The target was a bacterial 1,4-alpha-glucan branching enzyme, or possibly one domain of it: MAEGKTTVDHDAIRKWVESRGGSPSRVKGTGGKSDAGLLRVDFGPAEEGLEKISWTEFFETFERNKLAFLYQDEDDSRFNKLIRRDGK

The starting binder was an antibody Fv: VH: QVQLQQSGPRLVRPSQTLSLTCAISGDSVSNNQYPWSWIRQSPSRGLEWLGRTLVGSSTKNDYAVSVKSRITVNPDTSRNQFTLQLNSVTPEDTALYYCARSPAVNGPVGFAYWGQGTLVTVSS VL: QSALTQPASVSGSPGQSITISCTGTSSEMSAYSAVSWYQQHPDKAPKVLLYDVVRRASGVSSRFSGSKSGNTASLTISGLQAEDQADYHCSSDTDDLAIVFGGGTKLTVL

Co-folded model of the target and the binder:
């Protein structure tokens, strides 16, 4: 199992991501008018077919799908994943 | 270009340990953006992910529940390779074993690089 | 963990379109899971076709496309060709950060 913390706190997520040079994104070709698509966080040179979105769009979709943010709270780790908020 | 080259014995007796090695070229086993996985394939179960290792500030390993009690995956940074050890094998562990670079944590490419495969038979 | 559910076989004629489904439980495949698809010819390692549901791997024909709705992902192959005859596998990341594969689908081109 992955070691890590889980949060639903938008400010905590933003700070964790931005402190590592990341930005909110989606997988290109996903999303529409009511949903920003498959949410991701992009830390790098953009070469993975990711498309930047706003934190507003990210968190609207995050809340609509009742997601939580799984992450490793270590200095150099960028490991993260979105999971269901009530997943056991 | 990333290449994975497997080695190890092809016949293992029941109750012994299955050991395979995957040598990496074109990337580093210590690349902290990609885990390195072992996957096996049999006619009855298809493709089955066994486990992975991710080298970072510390090494993190994740294992499939079905083999968690018997499996170890170890990176070897000095030789740029990683190994599979599966203890206490039975004939049900007979399969074609692959190593592969796992999807990245933040925008995975999928398993894009696979070793050539090693058919391991567990038989007396 | 059990495999994702795929049909055991699908067939089609050259030029047709076919779709292969891949279904998991909510913990195996959710709206936010990354789904990948692999093509495997006999005696070859799997080759990634699609990743992150819709993205084609480098060099993969636009005849291959993917979609996902709820707990079901789909691979569509349009303009079916003889060389498409192969086994097709899906995979997903689980909420426990494990990887699960589908049982595989044998595509026959008649």
């Amino acid at each position: 199992m992955a070691e890590g913390k889980t949060t639903v706190d938008h400010d905590a997520i933003r700070k964790w991501v931005e402190s590592r040079g990341g930005s909110p994104s989606r997988v290109k070709g996903t999303g529409g008018k009511s949903d920003a698509g498959l949410l991701r966080v992009d830390f790098g040179p953009a070469e993975e077919g990711l498309e930047k979105i706003s934190w507003t769009e990210f968190f609207e979709t995050f809340e609509r799908n009742k997601l939580a943010f799984l992450y490793q709270d270590e200095d150099d780790s960028r490991f993260n994943k979105l999971i269901r908020r009530d997943g056991k | 270009q990333v290449q994975l080259q497997q080695s190890g014995p092809r016949l293992v007796r029941p109750s012994q340990t299955l050991s395979l090695t995957c040598a990496i070229s074109g990337d580093s086993v210590s690349n902290n953006q990609y885990p390195w996985s072992w996957i096996r394939q049999s006619p009855s179960r298809g493709l089955e992910w066994l486990g992975r290792t991710l080298v970072g500030s510390s090494t993190k390993n994740d294992y499939a529940v079905s083999v968690k009690s018997r499996i170890t995956v170890n990176p070897d940074t000095s030789r740029n390779q990683f190994t599979l050890q599966l203890n206490s094998v039975t004939p049900e562990d007979t399969a074609l074993y692959y190593c592969a670079r796992s999807p990245a944590v933040n925008g995975p490419v999928g398993f894009a690089y696979w070793g050539q495969g090693t058919l391991v038979t567990v038989s007396s | 963990q059990s495999a994702l559910t795929q049909p055991a076989s699908v067939s089609g004629s050259p030029g047709q379109s076919i779709t292969i489904s891949c279904t998991g439980t909510s913990s195996e495949m959710s709206a936010y899971s990354a789904v990948s698809w692999y093509q495997q010819h006999p005696d070859k390692a799997p080759k990634v076709l699609l990743y992150d549901v819709v993205r084609r791997a480098s060099g993969v024909s636009s005849r291959f496309s993917g979609s996902k709705s709820g707990n079901t992902a789909s691979l569509t192959i349009s303009g079916l060709q003889a060389e498409d005859q192969a086994d097709y596998h899906c995979s997903s990341d689980t909420d426990d950060l494990a990887i699960v594969f589908g049982g595989g689908t044998k595509l026959t081109v008649l």

Numbering is sequential along each chain. Binder residues are marked HC (heavy chain) or LC (light chain), and unmarked residues belong to the target. All structures and binding outcomes came from computation rather than experiment.

The site consisted mostly of strands and loops. At the start, LC D52, LC D93 and LC D95 formed salt bridges with R40, K81 and R84, respectively. LC Y32 rested on L67, and LC L97 lay among A2, L70, F79 and K81. HC K60 paired with E74, while HC V105 and HC N106 met F79 and F43.

The first mutant introduced LC Y to A at position 51 and LC T to Y at position 94, and looser binding was predicted. LC Y51, in the framework, had only grazed E48, as LC T94 in CDR-L3 had K81. The mutant could not be placed reliably, and such faint contacts did not explain the loss.

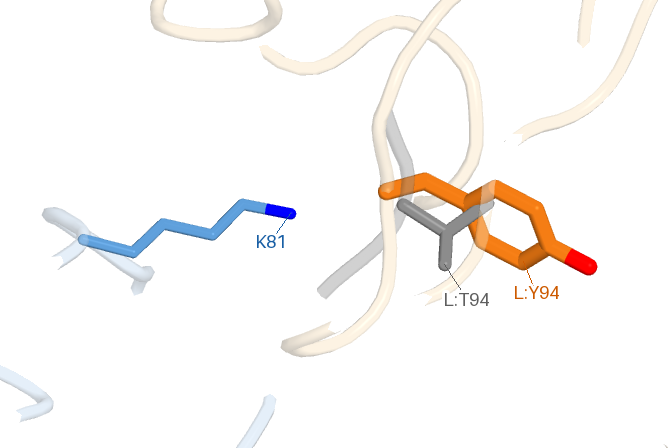
LC T to Y at position 94 with K81, showing the old side chain in gray, the new in orange and the target in blue. The close-ups each come from a single predicted structure, whose polar contacts are dashed; a bond that most other predictions lack is treated as absent in the text.

With HC G to F at position 107 and LC D to E at position 93, predicted binding strength seemed level with the best design so far. HC F107, in CDR-H3, reached E47, and LC E93 kept the salt bridge to K81, suggesting room for a longer acid. Neither edit was kept.

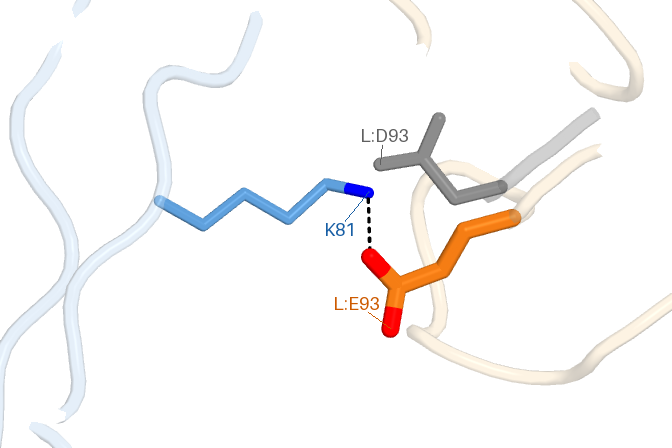
LC D to E at position 93, shown with K81.

LC D to E at position 52 and LC D to S at position 96 yielded a binder of about equal modelled strength and were set aside. In CDR-L2, the glutamate preserved the R40 salt bridge, while in CDR-L3 the serine largely released M1. The pose shifted, and LC R55 lost V27 and E48 as LC Y32 gained R40 and L82.

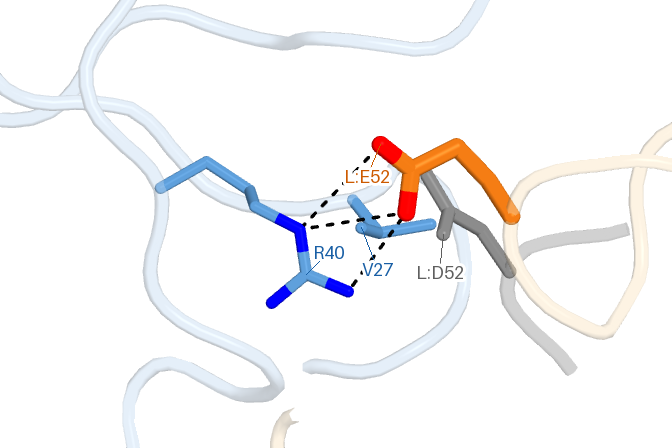
LC D to E at position 52, shown with V27 and R40.

When HC Q to G at position 33 and HC S to R at position 58 were introduced, predicted binding held steady. The glycine gave up a faint CDR-H1 contact with R78. The arginine, in CDR-H2, formed a salt bridge with E3, but HC D62 lost its hydrogen bond to the A2 backbone. The starting design was retained.

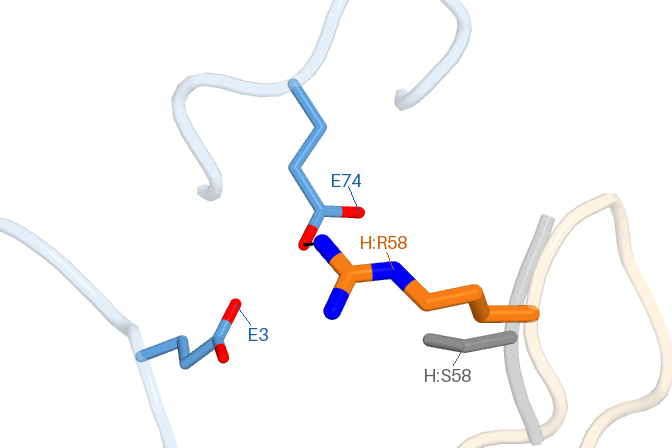
HC S to R at position 58, shown with E3 and E74.

For LC D to T at position 93 with LC D to E at position 95, computed affinity was lower, and no dependable pose emerged. The aspartates had paired with K81 and R84. Removing the charge facing K81 was a plausible cause, although the longer acid may also have fitted poorly.

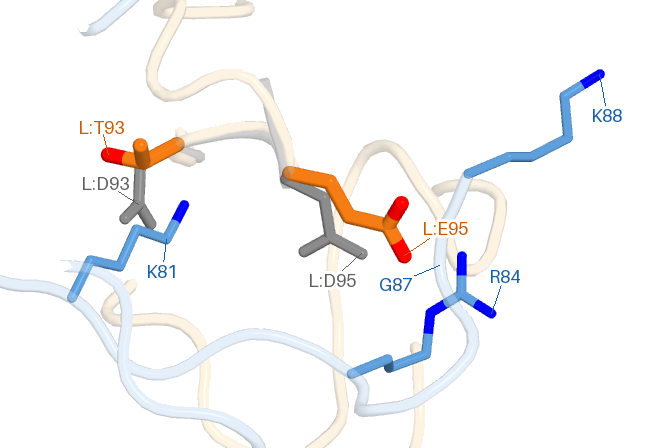
The edits at LC positions 93 and 95, laid onto the earlier pose, with K81 and R84.

LC D to F at position 93 and LC L to K at position 97 gave a binder predicted to be looser, with its placement uncertain. Together they removed the acid paired with K81 and put a positive charge where leucine had met L70, F79 and K81. Either could have been costly.

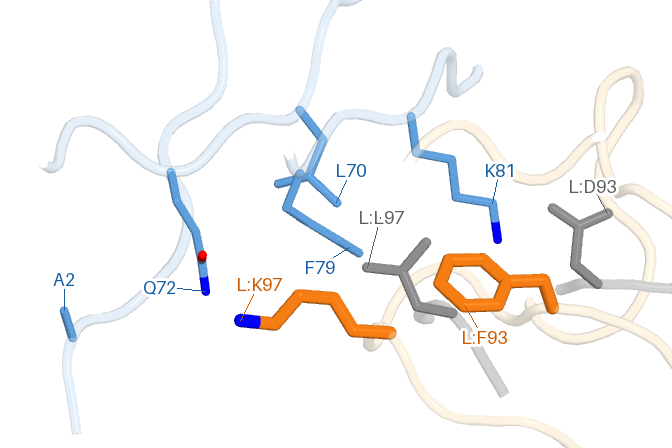
The edits at LC positions 93 and 97, shown with A2, L70, F79 and K81.

Introducing LC A to P at position 31 and LC Y to D at position 32 led to much tighter predicted binding, and both CDR-L1 edits were carried forward. The alanine had only brushed L38, whereas the proline sat against N65. The aspartate kept the tyrosine's contact with L67 and added packing against L39 and L82, backbone hydrogen bonds with L39 and R40, and a salt bridge to R40. A short acid appeared to suit these strands, although the proline may have helped by stiffening the loop.

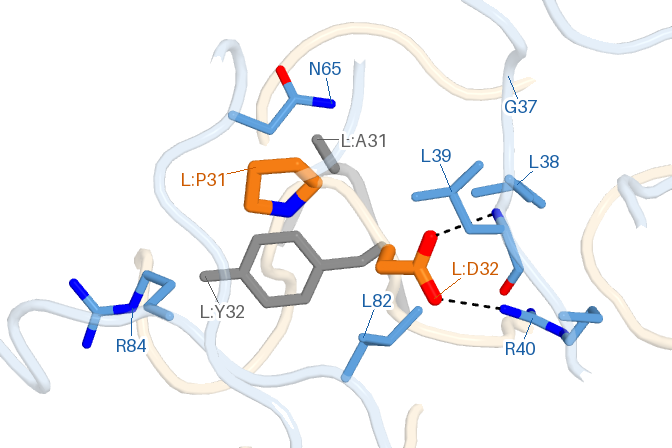
The edits at LC positions 31 and 32, shown with L38, L39, R40, N65 and L82.

With HC N to D at position 32 and LC D to M at position 95, modelled binding strength fell far below that of the best design so far. HC D32 hardly reached R78. The methionine still touched I83 but lost the salt bridge and hydrogen bond to R84, and the pose shifted. Nonpolar contact apparently could not replace that pairing.

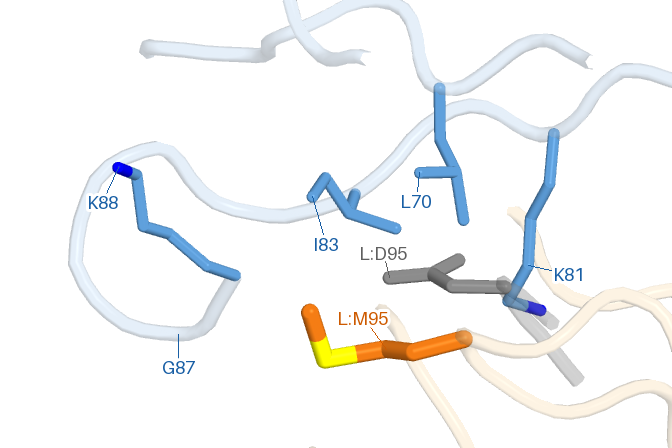
LC D to M at position 95, with the old binder laid onto the new pose, beside L70, K81 and I83.

LC A to D at position 34 and LC R to T at position 55 yielded a looser binder in the prediction. LC R55 had lain along V27, G49 and L50, paired with E47 and bonded to the E48 backbone, whereas threonine made no lasting contact. LC D34 formed a salt bridge with K81, but in a different pose.

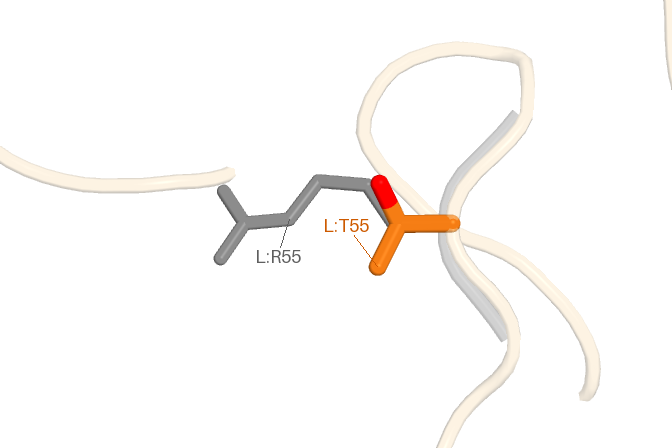
LC R to T at position 55, with the old binder laid onto the new pose.

When HC K to R at position 60 and HC P to S at position 108 were introduced, predicted binding tightened, and both edits were kept. By this stage the lysine only skimmed the target's N-terminus and Q72. The arginine lay against F79, perhaps because its flat guanidinium group suited an aromatic ring. The serine added a marginal contact with E47.

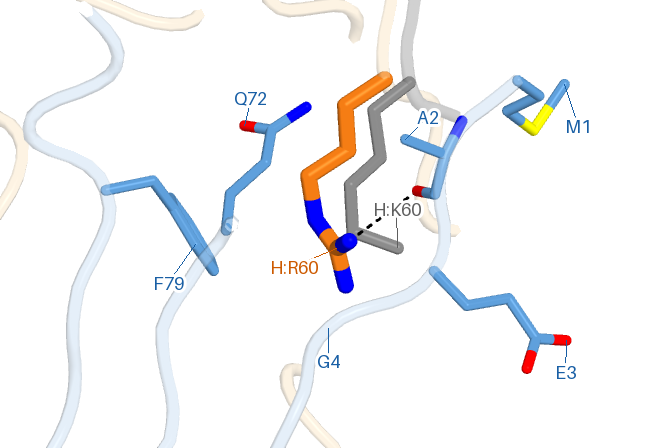
HC K to R at position 60, shown with A2, E3, Q72 and F79.

For HC N to G at position 32 with LC D to Y at position 32, expected affinity was far lower. The glycine lost only a faint contact with D76. The restored tyrosine packed widely and hydrogen bonded to G37 and N65, but lacked the R40 salt bridge, suggesting that charge mattered more here than bulk.

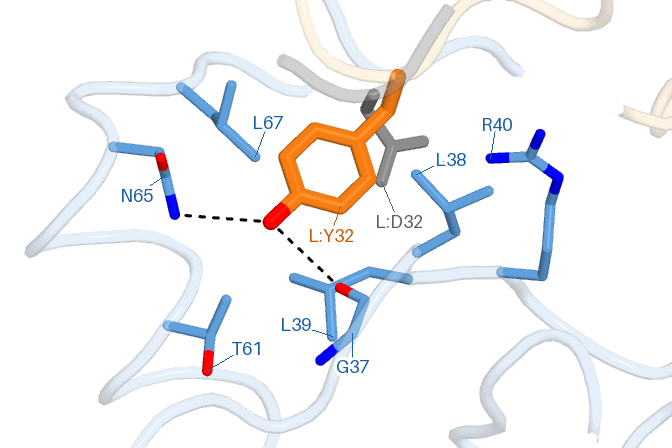
LC D to Y at position 32, shown with G37, L39, R40, N65 and L67.

HC P to F at position 35 and LC S to G at position 30 produced a binder predicted to be tighter, which became the best design so far. Where proline had made no stable contact, HC F35 in CDR-H1 met F79, which HC V105 no longer did. The glycine largely withdrew from R84 as LC P31 reached it. The aromatic pairing was a plausible contributor, but neither edit was tested alone.

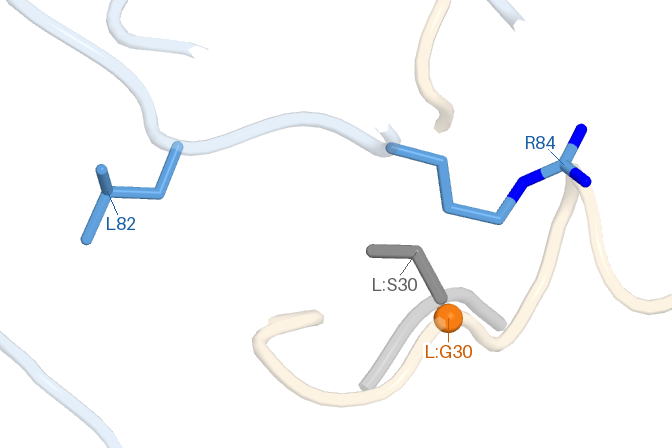
LC S to G at position 30, shown with L82 and R84.

Introducing LC D to Y at position 52 and LC R to I at position 55 made modelled binding much looser. Both new side chains still touched V27, but the salt bridges to R40 and E47 were gone. CDR-L2 seemed to need matching charges as well as packing.

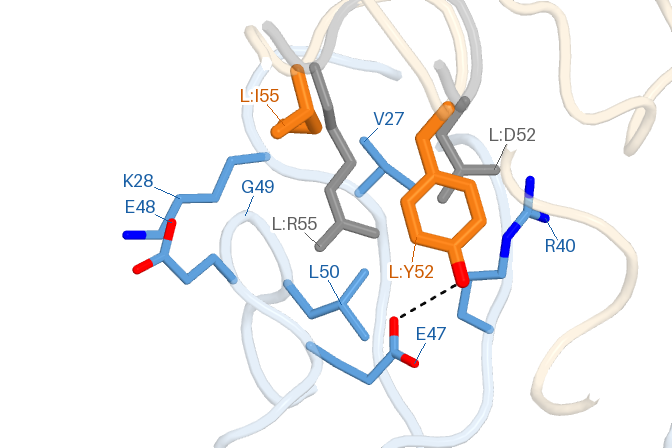
The edits at LC positions 52 and 55, shown with V27, R40, E47 and L50.

With LC D to F at position 32 and LC T to I at position 94, predicted binding strength seemed lower. The ring spread across L38, L39, T61, N65 and L67, but the aspartate's polar bonds to L39 and R40 disappeared. That loss probably outweighed a new hydrogen bond from the LC I94 backbone to K81.

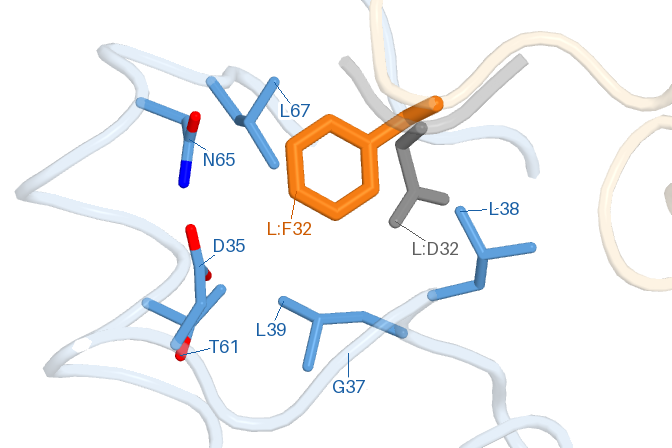
LC D to F at position 32, shown with L38, L39, T61, N65 and L67.

HC N to K at position 106 and LC T to Q at position 94 yielded a binder computed to be far looser, with no trustworthy pose. The asparagine had lightly touched R40 and V41, and the threonine K81. Repulsion between the lysine and R40 was possible, but these light contacts left the cause open.

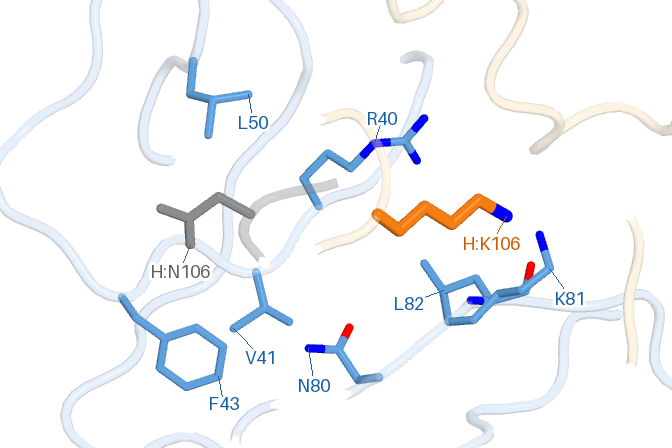
HC N to K at position 106, laid onto the earlier pose, with R40, V41 and F43.

When HC T to W at position 59 and LC D to V at position 95 were introduced, predicted binding weakened greatly. The tryptophan covered A2, E3 and Q72, where threonine had scarcely met the target. The valine, however, lost I83 and all bonding to R84, again pointing to a need for the aspartate.

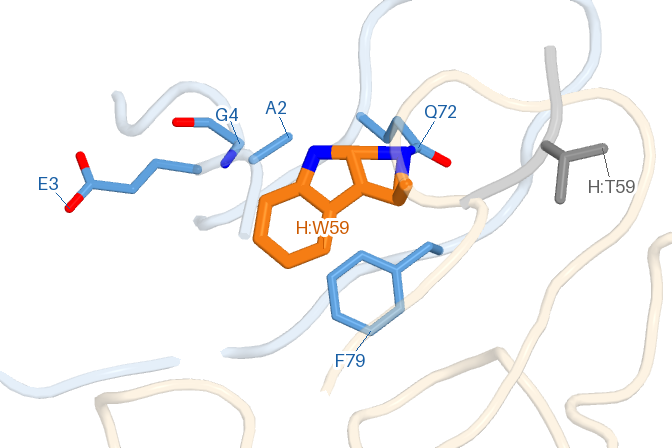
HC T to W at position 59, with the old binder laid onto the new pose, beside A2, E3 and Q72.

For HC R to V at position 60 with HC N to R at position 106, modelled affinity was far lower, and the complex could not be placed with confidence. Valine may have been too short to reach F79. The new arginine, like the lysine tried there, would have brought positive charge near R40.

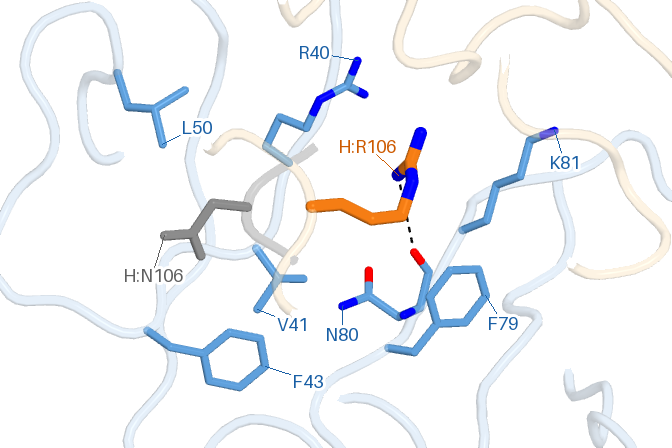
HC N to R at position 106, shown with R40, V41, F43 and K81.

HC V to Y at position 105 and LC D to F at position 52 gave a binder expected to be much looser. The tyrosine kept R78 but lost F43. The phenylalanine lay against V27, R40 and L50 without a salt bridge, as tyrosine had earlier, consistent with a preference for an acid at LC position 52.

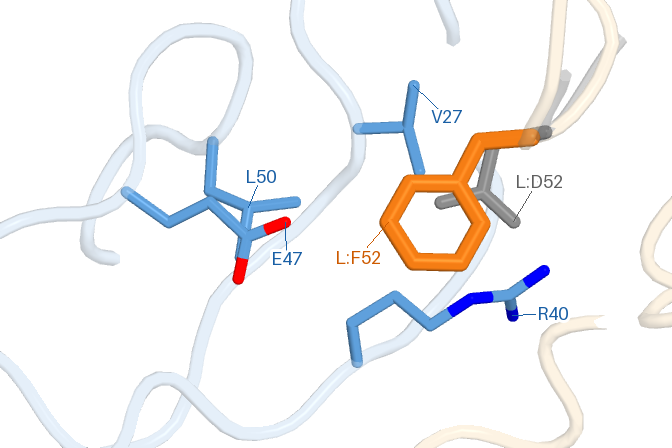
LC D to F at position 52, shown with V27, R40, E47 and L50.

The best design overall carried HC F35, HC R60, HC S108, LC G30, LC P31 and LC D32. It had a confidently modelled interface and was predicted to bind far more tightly than the start.

Its sequence was: VH: QVQLQQSGPRLVRPSQTLSLTCAISGDSVSNNQYFWSWIRQSPSRGLEWLGRTLVGSSTRNDYAVSVKSRITVNPDTSRNQFTLQLNSVTPEDTALYYCARSPAVNGSVGFAYWGQGTLVTVSS VL: QSALTQPASVSGSPGQSITISCTGTSSEMGPDSAVSWYQQHPDKAPKVLLYDVVRRASGVSSRFSGSKSGNTASLTISGLQAEDQADYHCSSDTDDLAIVFGGGTKLTVL

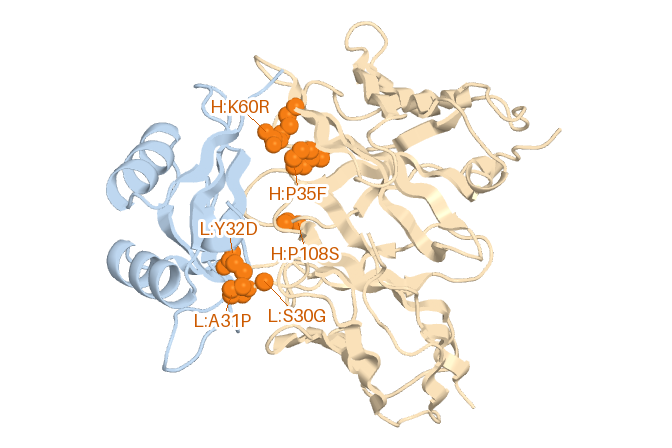
The final complex, with the target in pale blue, the binder in pale orange and side chains that differ from the start as orange spheres.

Taken together, the predictions favored acidic light chain residues facing the target's basic ones: LC D32 and LC D52 at R40, LC D93 at K81, and LC D95 at R84. Glutamate was tolerated at LC positions 52 and 93. LC R55 supplied the opposite charge for E47. Around these pairs, the favored design placed HC F35, HC L54 and HC R60 against F79, with nonpolar side chains at HC position 105 for F43 and LC position 97 for L70.

Because edits came in pairs, individual contributions remained inferences. The predictions nevertheless disfavored mutants with aromatic rings at LC positions 32 or 52, uncharged residues at LC positions 55, 93 or 95, or positive charge at HC position 106 or LC position 97. Above all, they favored adding packing only where the light chain's salt bridges stayed intact.